Reading mutations in a nanobody against a bacterial DNA repair protein

The target was a bacterial DNA repair protein, or possibly one domain of it. The site addressed by the nanobody spanned strands, neighbouring loops and a helical stretch, and it mixed acidic side chains with hydrophobic ones.

Target sequence: MKHLKYKGYLGTVEPDFENNVLYGKLAFIRDLVTYEASTLAELEQEFKTSVDLYLQSCVEDGKEPDTPFKGVFNVRLDPELHRRVAEMAMEEDLSLNAFVNKALEKEVSNHRAGA

Starting nanobody sequence: QVQLVESGGGMVQPGGSLRLSCAASGFTFRLYWMSWVRRAPGKGPEWVSTISTGGLRTSYADSVKGRFTISRDNAKNTLYLQMNSLKPEDTALYYCARQNFSYRSLDDGHWGQGTQVTVSS

Structure prediction before any mutation:
């Protein structure tokens, strides 16, 4: 599903059938910032307003704004896959981290190879 | 400083109505979900109602559905609870609470001092 985008933040878009409205939240951050509206056009405006207010409230509170995509996330691997990845990284003289980055870059590039 | 000041309580007969208000200051009101919580004599806190940041999404405890209506006015930084068809079991101290689901958890659970609602013949 596509996200709303503004000032480096992504926003989700969801229907709330119980209340007959649209809502969303800032995606891929720990802080919970939500917005809502009756139409898609209004929702996009509420999203942008919520980002601006969030950033301003962070300045006023002396808090560093939470941002998406810090390059760190947790993964759980099948133990046998973990072993194979570690062994292959060693054979290539790469840190586990470097090997995984190389593999992820290749996978992401392959999905966009036809573009 | 986060401040929440409830008002509008009082004594009413069963079947009566009251409208509670909560004046908020010291924070960006429209970014926060807000709730009403009540505490009856000798009992722990009971959640009553919650309203989303824009006022378009609401939820209620089963005991008050159809009788209570939560609302907010973000231009006035004020939360409301319209209470109709009041019953003796609604007698309680009513608190306005800020619902903060930020990454630091909800441990800043600031409530006001509350406003007393008493429903009796």
């Amino acid at each position: 599903m596509k996200h709303l985008k503004y000032k480096g933040y992504l926003g989700t878009v969801e229907p709330d059938f119980e209340n007959n409205v649209l809502y969303g939240k800032l995606a891929f951050i720990r802080d919970l910032v939500t917005y809502e509206a009756s139409t898609l056009a209004e929702l996009e405006q509420e999203f942008k307003t919520s980002v601006d207010l969030y950033l301003q409230s962070c300045v006023e509170d002396g808090k560093e704004p939470d941002t998406p995509f810090k390059g760190v996330f947790n993964v759980r691997l099948d133990p046998e896959l973990h072993r194979r990845v570690a062994e292959m990284a060693m054979e290539e003289d790469l840190s586990l981290n470097a090997f995984v980055n190389k593999a992820l870059e290749k996978e992401v590039s392959n999905h966009r190879a036809g573009a | 400083q986060v401040q929440l000041v409830e008002s509008g309580g009082g004594m009413v007969q069963p079947g009566g109505s009251l409208r509670l208000s909560c004046a908020a200051s010291g924070f960006t009101f429209r970014l926060y979900w807000m709730s009403w919580v009540r505490r009856a004599p000798g009992k722990g806190p009971e959640w009553v109602s919650t309203i989303s940041t824009g006022g378009l999404r609401t939820s209620y405890a089963d005991s008050v559905k159809g009788r209570f209506t939560i609302s907010r006015d973000n231009a006035k930084n004020t939360l409301y609870l319209q209470m109709n068809s009041l019953k003796p079991e609604d007698t309680a101290l009513y608190y306005c609470a800020r619902q903060n689901f930020s990454y630091r958890s909800l441990d800043d659970g600031h409530w006001g001092q509350g406003t007393q609602v008493t429903v009796s013949s």

All structures and binding changes described here were computed, and none was measured. Residues are numbered sequentially along each chain, without an antibody numbering scheme. Each mutant was made from and compared with the baseline, meaning the best design up to that point.

In the starting model, the nanobody's CDR1 loop lay against target Leu53 and Glu46 in the helical stretch and reached Thr34 on a strand. CDR2 covered the strands around target Asp16, Val21, Tyr23 and Glu36, while CDR3 rested on the target loop holding Arg30 and Leu32.

Once S52R was in CDR2, predicted affinity was higher. Binder Ser52 had hydrogen-bonded to target Glu36, whereas the arginine only grazed that residue and formed no salt bridge. The new contacts appeared nearby: binder Thr53 bonded to the backbone of target Thr34, and binder Arg57 packed against target Asp16 and made a backbone hydrogen bond to Glu36. The benefit may therefore have come from the way the loop settled. S52R entered the baseline.

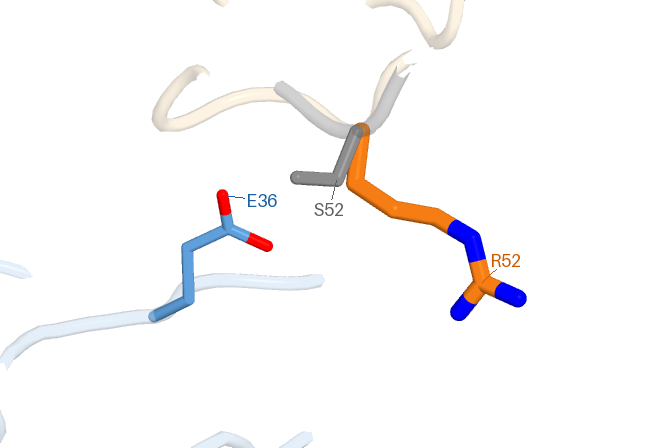
S52R beside target Glu36, with the old side chain in gray, the new one in orange and the target in blue. In every panel, a dashed line is a polar contact in that particular model; only those that persist from model to model count as bonds in the text.

The R57Y mutant, also in CDR2, showed a predicted loss of affinity. Binder Arg57 had formed a salt bridge with target Asp16 while lying against Val21, Tyr23 and Glu36. Tyrosine preserved much of that packing and added target Asn19, but met Asp16 with a hydrogen bond. Its ring may have fitted this patch less well, although the contacts gave no clear cause. Arginine stayed.

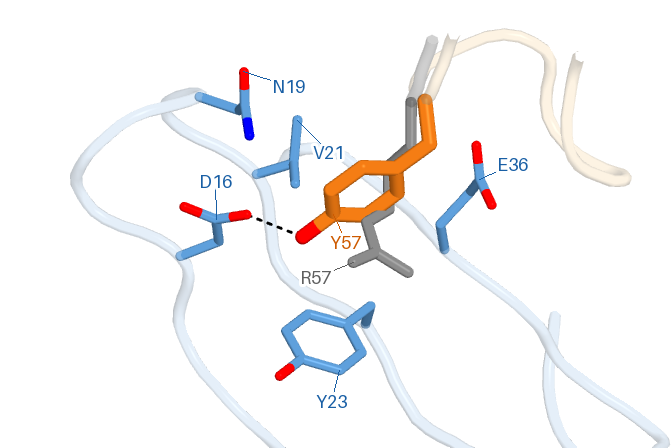
R57Y with target Asp16, Asn19, Val21, Tyr23 and Glu36.

Owing to R30Y in CDR1, the complex was predicted to weaken. Binder Arg30 had paired its positive charge with target Glu46 and leaned on Leu53. Tyrosine hydrogen-bonded to Glu46 and touched both Thr49 and Leu53, yet the added packing apparently did not repay the lost salt bridge. The mutation was dropped.

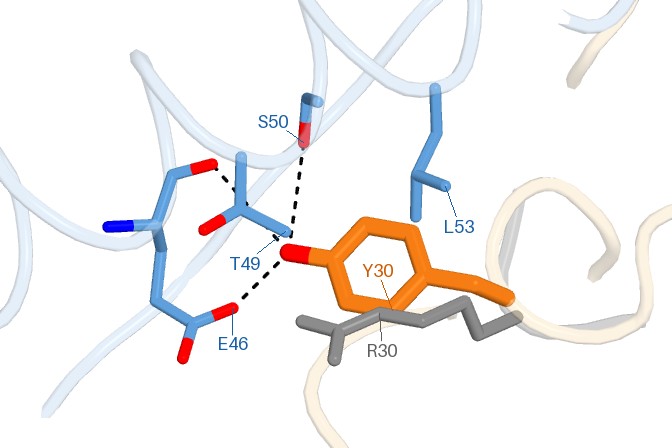
R30Y with target Glu46, Thr49, Ser50 and Leu53.

With T53Q in CDR2, predicted affinity was far lower. Binder Thr53 had hydrogen-bonded to the backbone of target Thr34. The mutant could not be placed reliably on the target, so its contacts were unknown. A longer side chain may have lacked room so close to the strand, and threonine was retained.

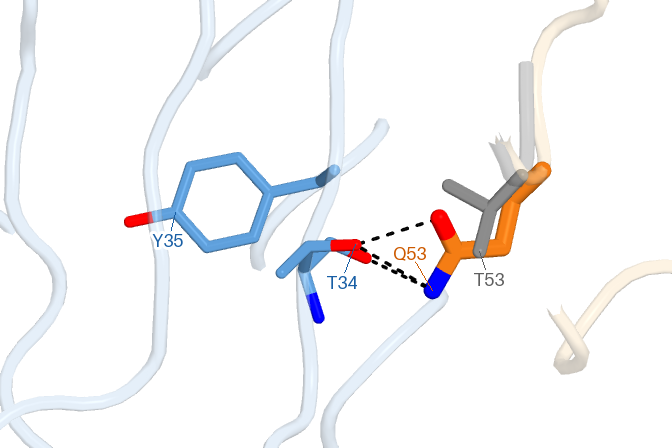
T53Q with target Thr34 and Tyr35.

The R57K mutant brought a predicted affinity loss and was set aside. Lysine kept the salt bridge to target Asp16 and the packing on Tyr23 and Glu36, but no longer reached Val21. Elsewhere, binder Leu31 gained contact with target Tyr54, and binder Tyr103 with target Leu32. A positive charge alone was evidently not enough to reproduce the fit of arginine.

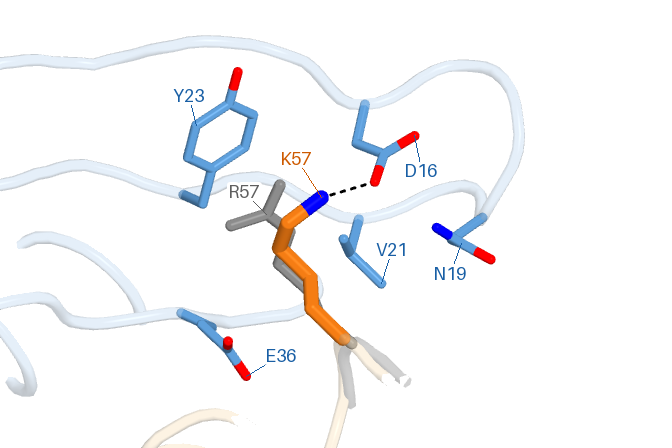
R57K with target Asp16, Asn19, Val21, Tyr23 and Glu36.

As a result of R30N, the modelled complex weakened. The short, neutral asparagine still touched target Leu53 but had no interaction with Glu46. Tyrosine and asparagine had now both kept the Leu53 contact, lost the salt bridge and fared worse, which suggested that charge pairing was what made binder Arg30 worth keeping.

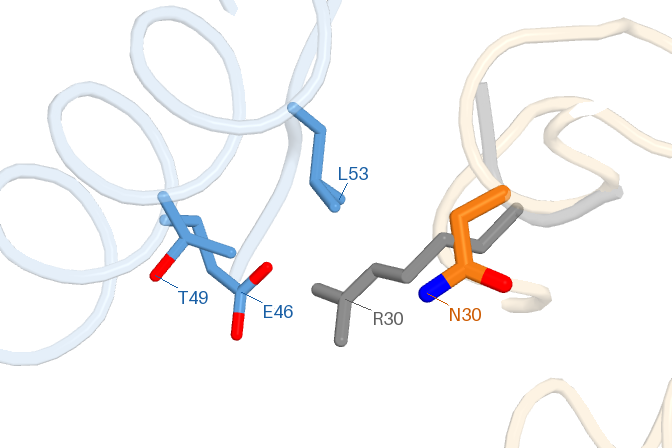
R30N with target Glu46, Thr49 and Leu53.

Once L31I was in CDR1, predicted affinity rose. Leucine had rested on target Leu53, and isoleucine reached Val33 and Ser50 as well. The two side chains are the same size, but isoleucine branches closer to the backbone, a shape that seemed to suit the space between strand and helix. Binder Thr28 also gained hydrogen bonds to target Gln56 and Glu60, and binder Tyr32 bonded to target Ser57. L31I joined S52R in the baseline.

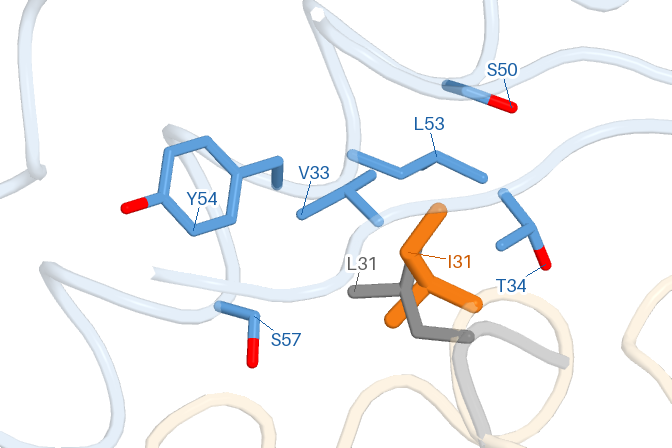
L31I with target Val33, Thr34, Ser50, Leu53, Tyr54 and Ser57.

The F101G mutant in CDR3 suffered a large predicted loss of affinity. Binder Phe101 had nestled among target Asp31, Val33, Tyr54 and Ser57, with its backbone hydrogen-bonded to that of Leu32. Glycine merely brushed Leu32. CDR1 was affected too, as binder Thr28, Ile31 and Tyr32 lost interactions with target Gln56, Ser50 and Ser57, respectively. The ring probably acted as an anchor for more than its own loop, and it was kept.

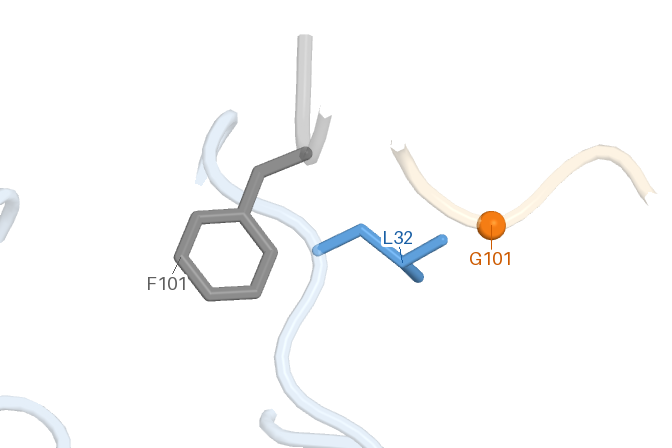
F101G near target Leu32, with the old binder laid onto the new pose.

Because of Y32S in CDR1, the complex was expected to weaken. Binder Tyr32 had lain against target Ser57 and hydrogen-bonded to both Ser57 and Asp61. Serine also carries a hydroxyl, but it made no lasting contact, presumably for lack of reach. Binder Thr28 lost its bonds to target Gln56 and Glu60, although binder Ile31 picked up target Tyr54. The baseline did not change.

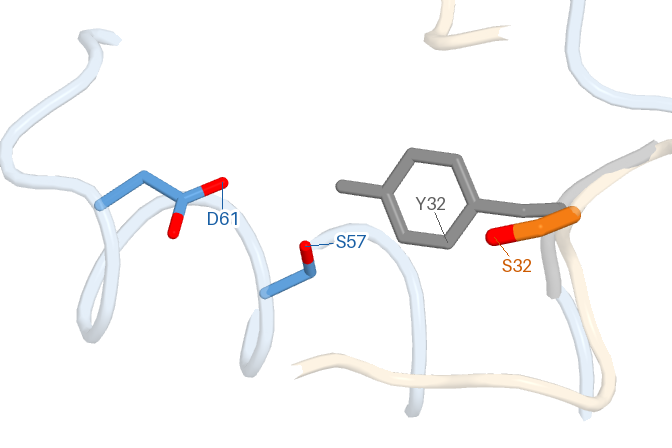
Y32S with target Ser57 and Asp61.

With T53K in the sequence, predicted affinity fell sharply. As with glutamine, no trustworthy pose emerged to show what became of the bond to the backbone of target Thr34. Both a neutral and a charged long side chain had now done badly in place of binder Thr53, pointing to size or shape as the likely constraint.

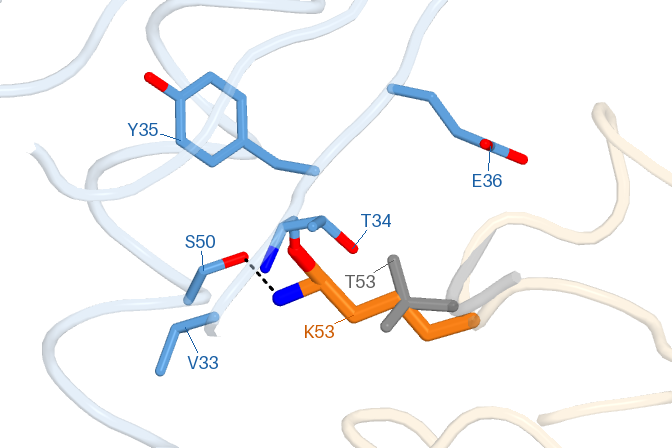
T53K with target Val33, Thr34, Tyr35, Glu36 and Ser50.

The L56T mutant in CDR2 gave a large predicted affinity loss. Binder Leu56 had covered target Val21, Glu36 and Ala37 while its backbone bonded to Glu36. The mutant's placement was too uncertain for contacts to be read. One plausible explanation was that the smaller, more polar threonine could not cover this partly hydrophobic strand surface. Leucine remained.

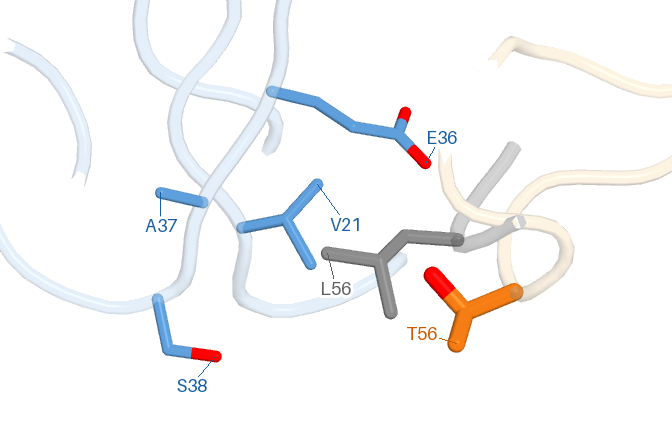
L56T with target Val21, Glu36, Ala37 and Ser38.

Owing to R57T, the modelled complex weakened greatly. Threonine hydrogen-bonded to target Glu36, but gave up the salt bridge to Asp16 and the packing on Val21, Tyr23 and Glu36. The bond from binder Thr53 to target Thr34 also disappeared. Threonine was probably too short to span the strands as arginine did, and it was rejected.

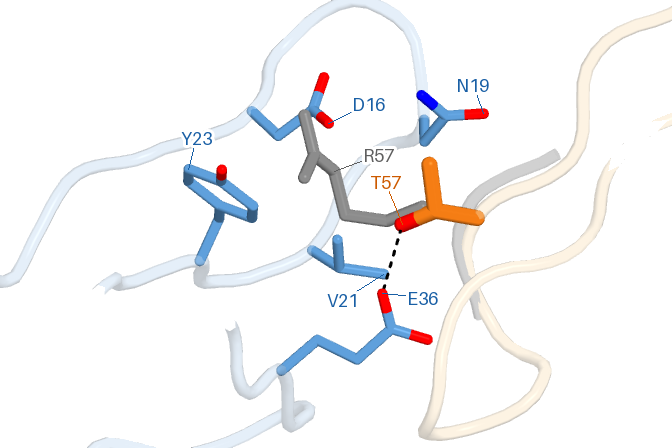
R57T with target Asp16, Asn19, Val21, Tyr23 and Glu36.

Once R57H was in place, predicted affinity was about the same. Histidine hydrogen-bonded to target Asp16 and Glu36 and lay against Tyr23 and Glu36. It did without the salt bridge, the contact with target Val21 and the bond from binder Thr53 to target Thr34, so none of these appeared indispensable. Reaching Asp16 and Tyr23 seemed to matter, but tyrosine and lysine had done that too, and the contacts did not settle why histidine fared better than they did. With no gain, the baseline kept Arg57.

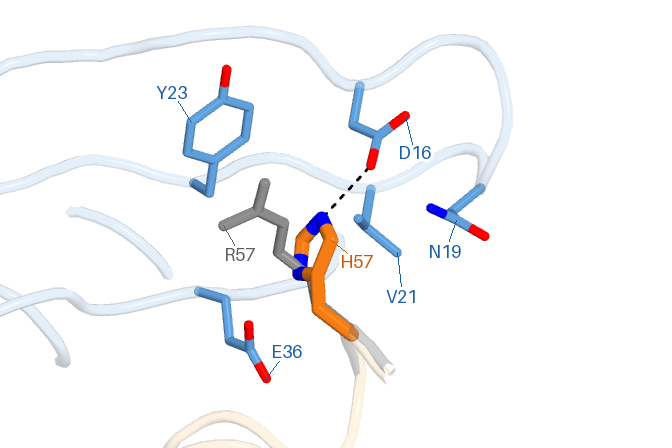
R57H with target Asp16, Asn19, Val21, Tyr23 and Glu36.

The G54H mutant in CDR2 showed a predicted drop in affinity. Histidine preserved the backbone hydrogen bond that binder Gly54 had made to target Glu36 and added packing on the same residue. However, binder Thr53 lost its bond to target Thr34, and binder Arg57 lost its backbone bond to Glu36. Glycine permits backbone shapes that other residues resist, so a side chain here may have distorted the loop. Glycine stayed.

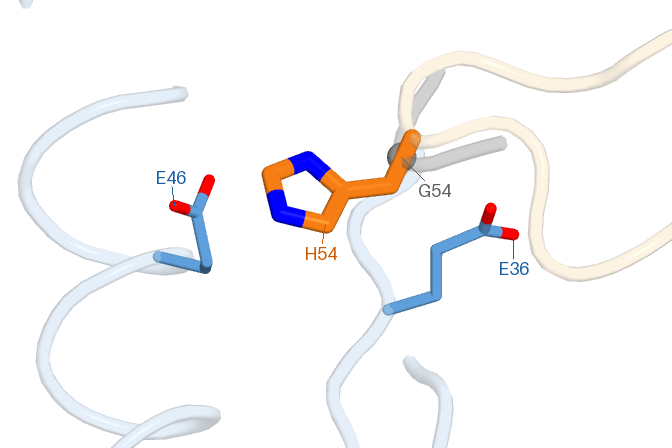
G54H with target Glu36 and Glu46.

As a result of I31W, the complex was predicted to become much weaker. Binder Ile31 had fitted among target Val33, Ser50 and Leu53, and the tryptophan mutant had no dependable bound arrangement. Taken with the comparison to leucine, this suggested a snug space that rewarded a particular hydrophobic shape and could not hold a bulky double ring. Isoleucine was retained.

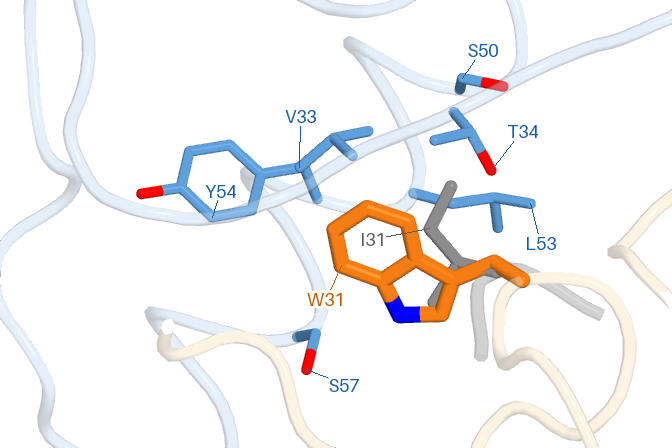
I31W with target Val33, Thr34, Ser50, Leu53, Tyr54 and Ser57.

The T58I mutant in CDR2 came out roughly level with the baseline in predicted affinity. Neither threonine nor isoleucine held a persistent contact with the target, so the extra hydrophobic surface presumably had nothing to bury itself against. The bond from binder Thr53 to target Thr34 again vanished without evident cost. T58I was not carried forward.

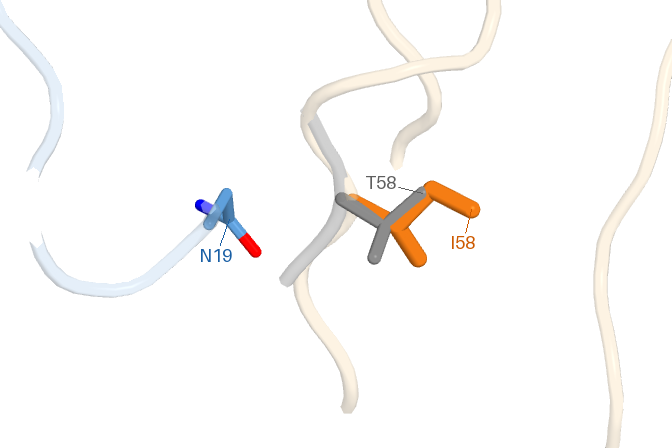
T58I near target Asn19.

Owing to D107E in CDR3, the complex was predicted to strengthen. The mutation lengthened an acidic side chain by one carbon, but neither binder Asp107 nor its replacement engaged the target steadily. The contacts did not explain this gain. D107E was added to the baseline.

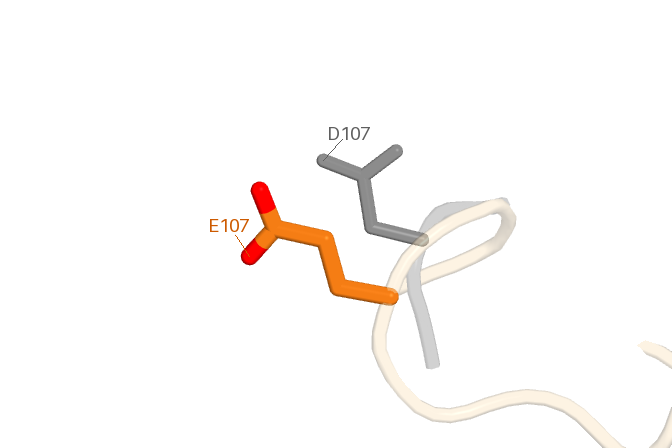
D107E, with no target residue close enough to be drawn.

With W33Y in CDR1, predicted affinity was lower. Like binder Trp33, tyrosine packed against target Leu32 and Thr34 and hydrogen-bonded to Thr34. Since the partners were identical, they offered no explanation, though the broader tryptophan ring may have covered them more fully. Tryptophan stayed.

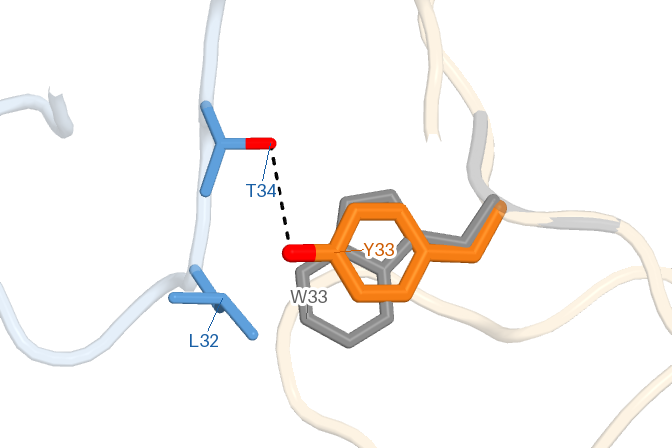
W33Y with target Leu32 and Thr34.

The T58R mutant gave about the same predicted affinity as the baseline. Binder Thr58 had only skimmed target Asn19, and arginine found no stable partner, while binder Tyr103 lost its packing on target Leu32. Adding a positive charge near an acidic site apparently achieved little when the side chain did not engage it. The mutation was left out.

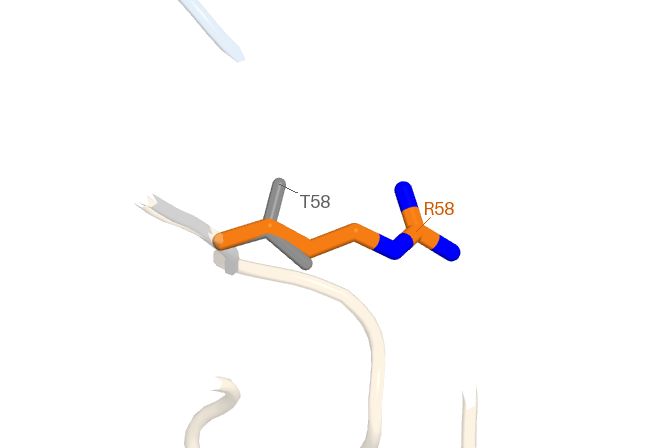
T58R, with no target residue close enough to be drawn.

The best design overall carried S52R, L31I and D107E. Its predicted binding was far better than that of the starting nanobody, and its interface was modelled with confidence.

Final nanobody sequence: QVQLVESGGGMVQPGGSLRLSCAASGFTFRIYWMSWVRRAPGKGPEWVSTIRTGGLRTSYADSVKGRFTISRDNAKNTLYLQMNSLKPEDTALYYCARQNFSYRSLEDGHWGQGTQVTVSS

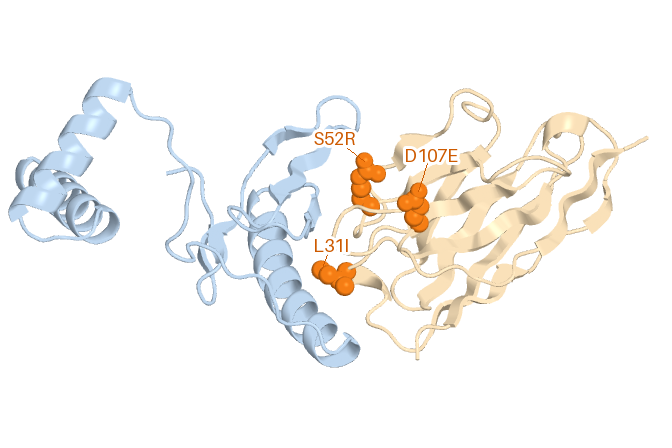
The whole final complex, with the target in pale blue, the binder in pale orange and the side chains that differ from the start as orange spheres.

Along the target's helical stretch and the adjoining loop and strand, the predictions favored closely fitted hydrophobic side chains bordered by polar contacts. The binder did best with a compact, branched Ile31 against target Val33, Ser50 and Leu53, an aromatic Phe101 against target Val33 and Tyr54, and a broad Trp33 over target Leu32 and Thr34. It also benefited from a positive Arg30 facing target Glu46 and a Tyr32 long enough to reach target Ser57 and Asp61. In the final model, binder Thr28 bonded to target Gln56 and Glu60, and binder Arg98 formed a salt bridge with target Asp61, though neither position was varied.

Across the strands, the predictions favored a CDR2 whose backbone hydrogen-bonded to target Glu36, with a small Thr53, glycine at 54 and a hydrophobic Leu56. Binder position 57 did best with arginine or histidine reaching target Asp16 and Tyr23. Binder Arg52 and Glu107 were preferred despite little or no direct contact, and position 58 tolerated both replacements tried. The changes most strongly disfavored in the binder were long side chains at 53, a bulky ring at 31, a short polar residue at 56 or 57, and removal of the ring at 101.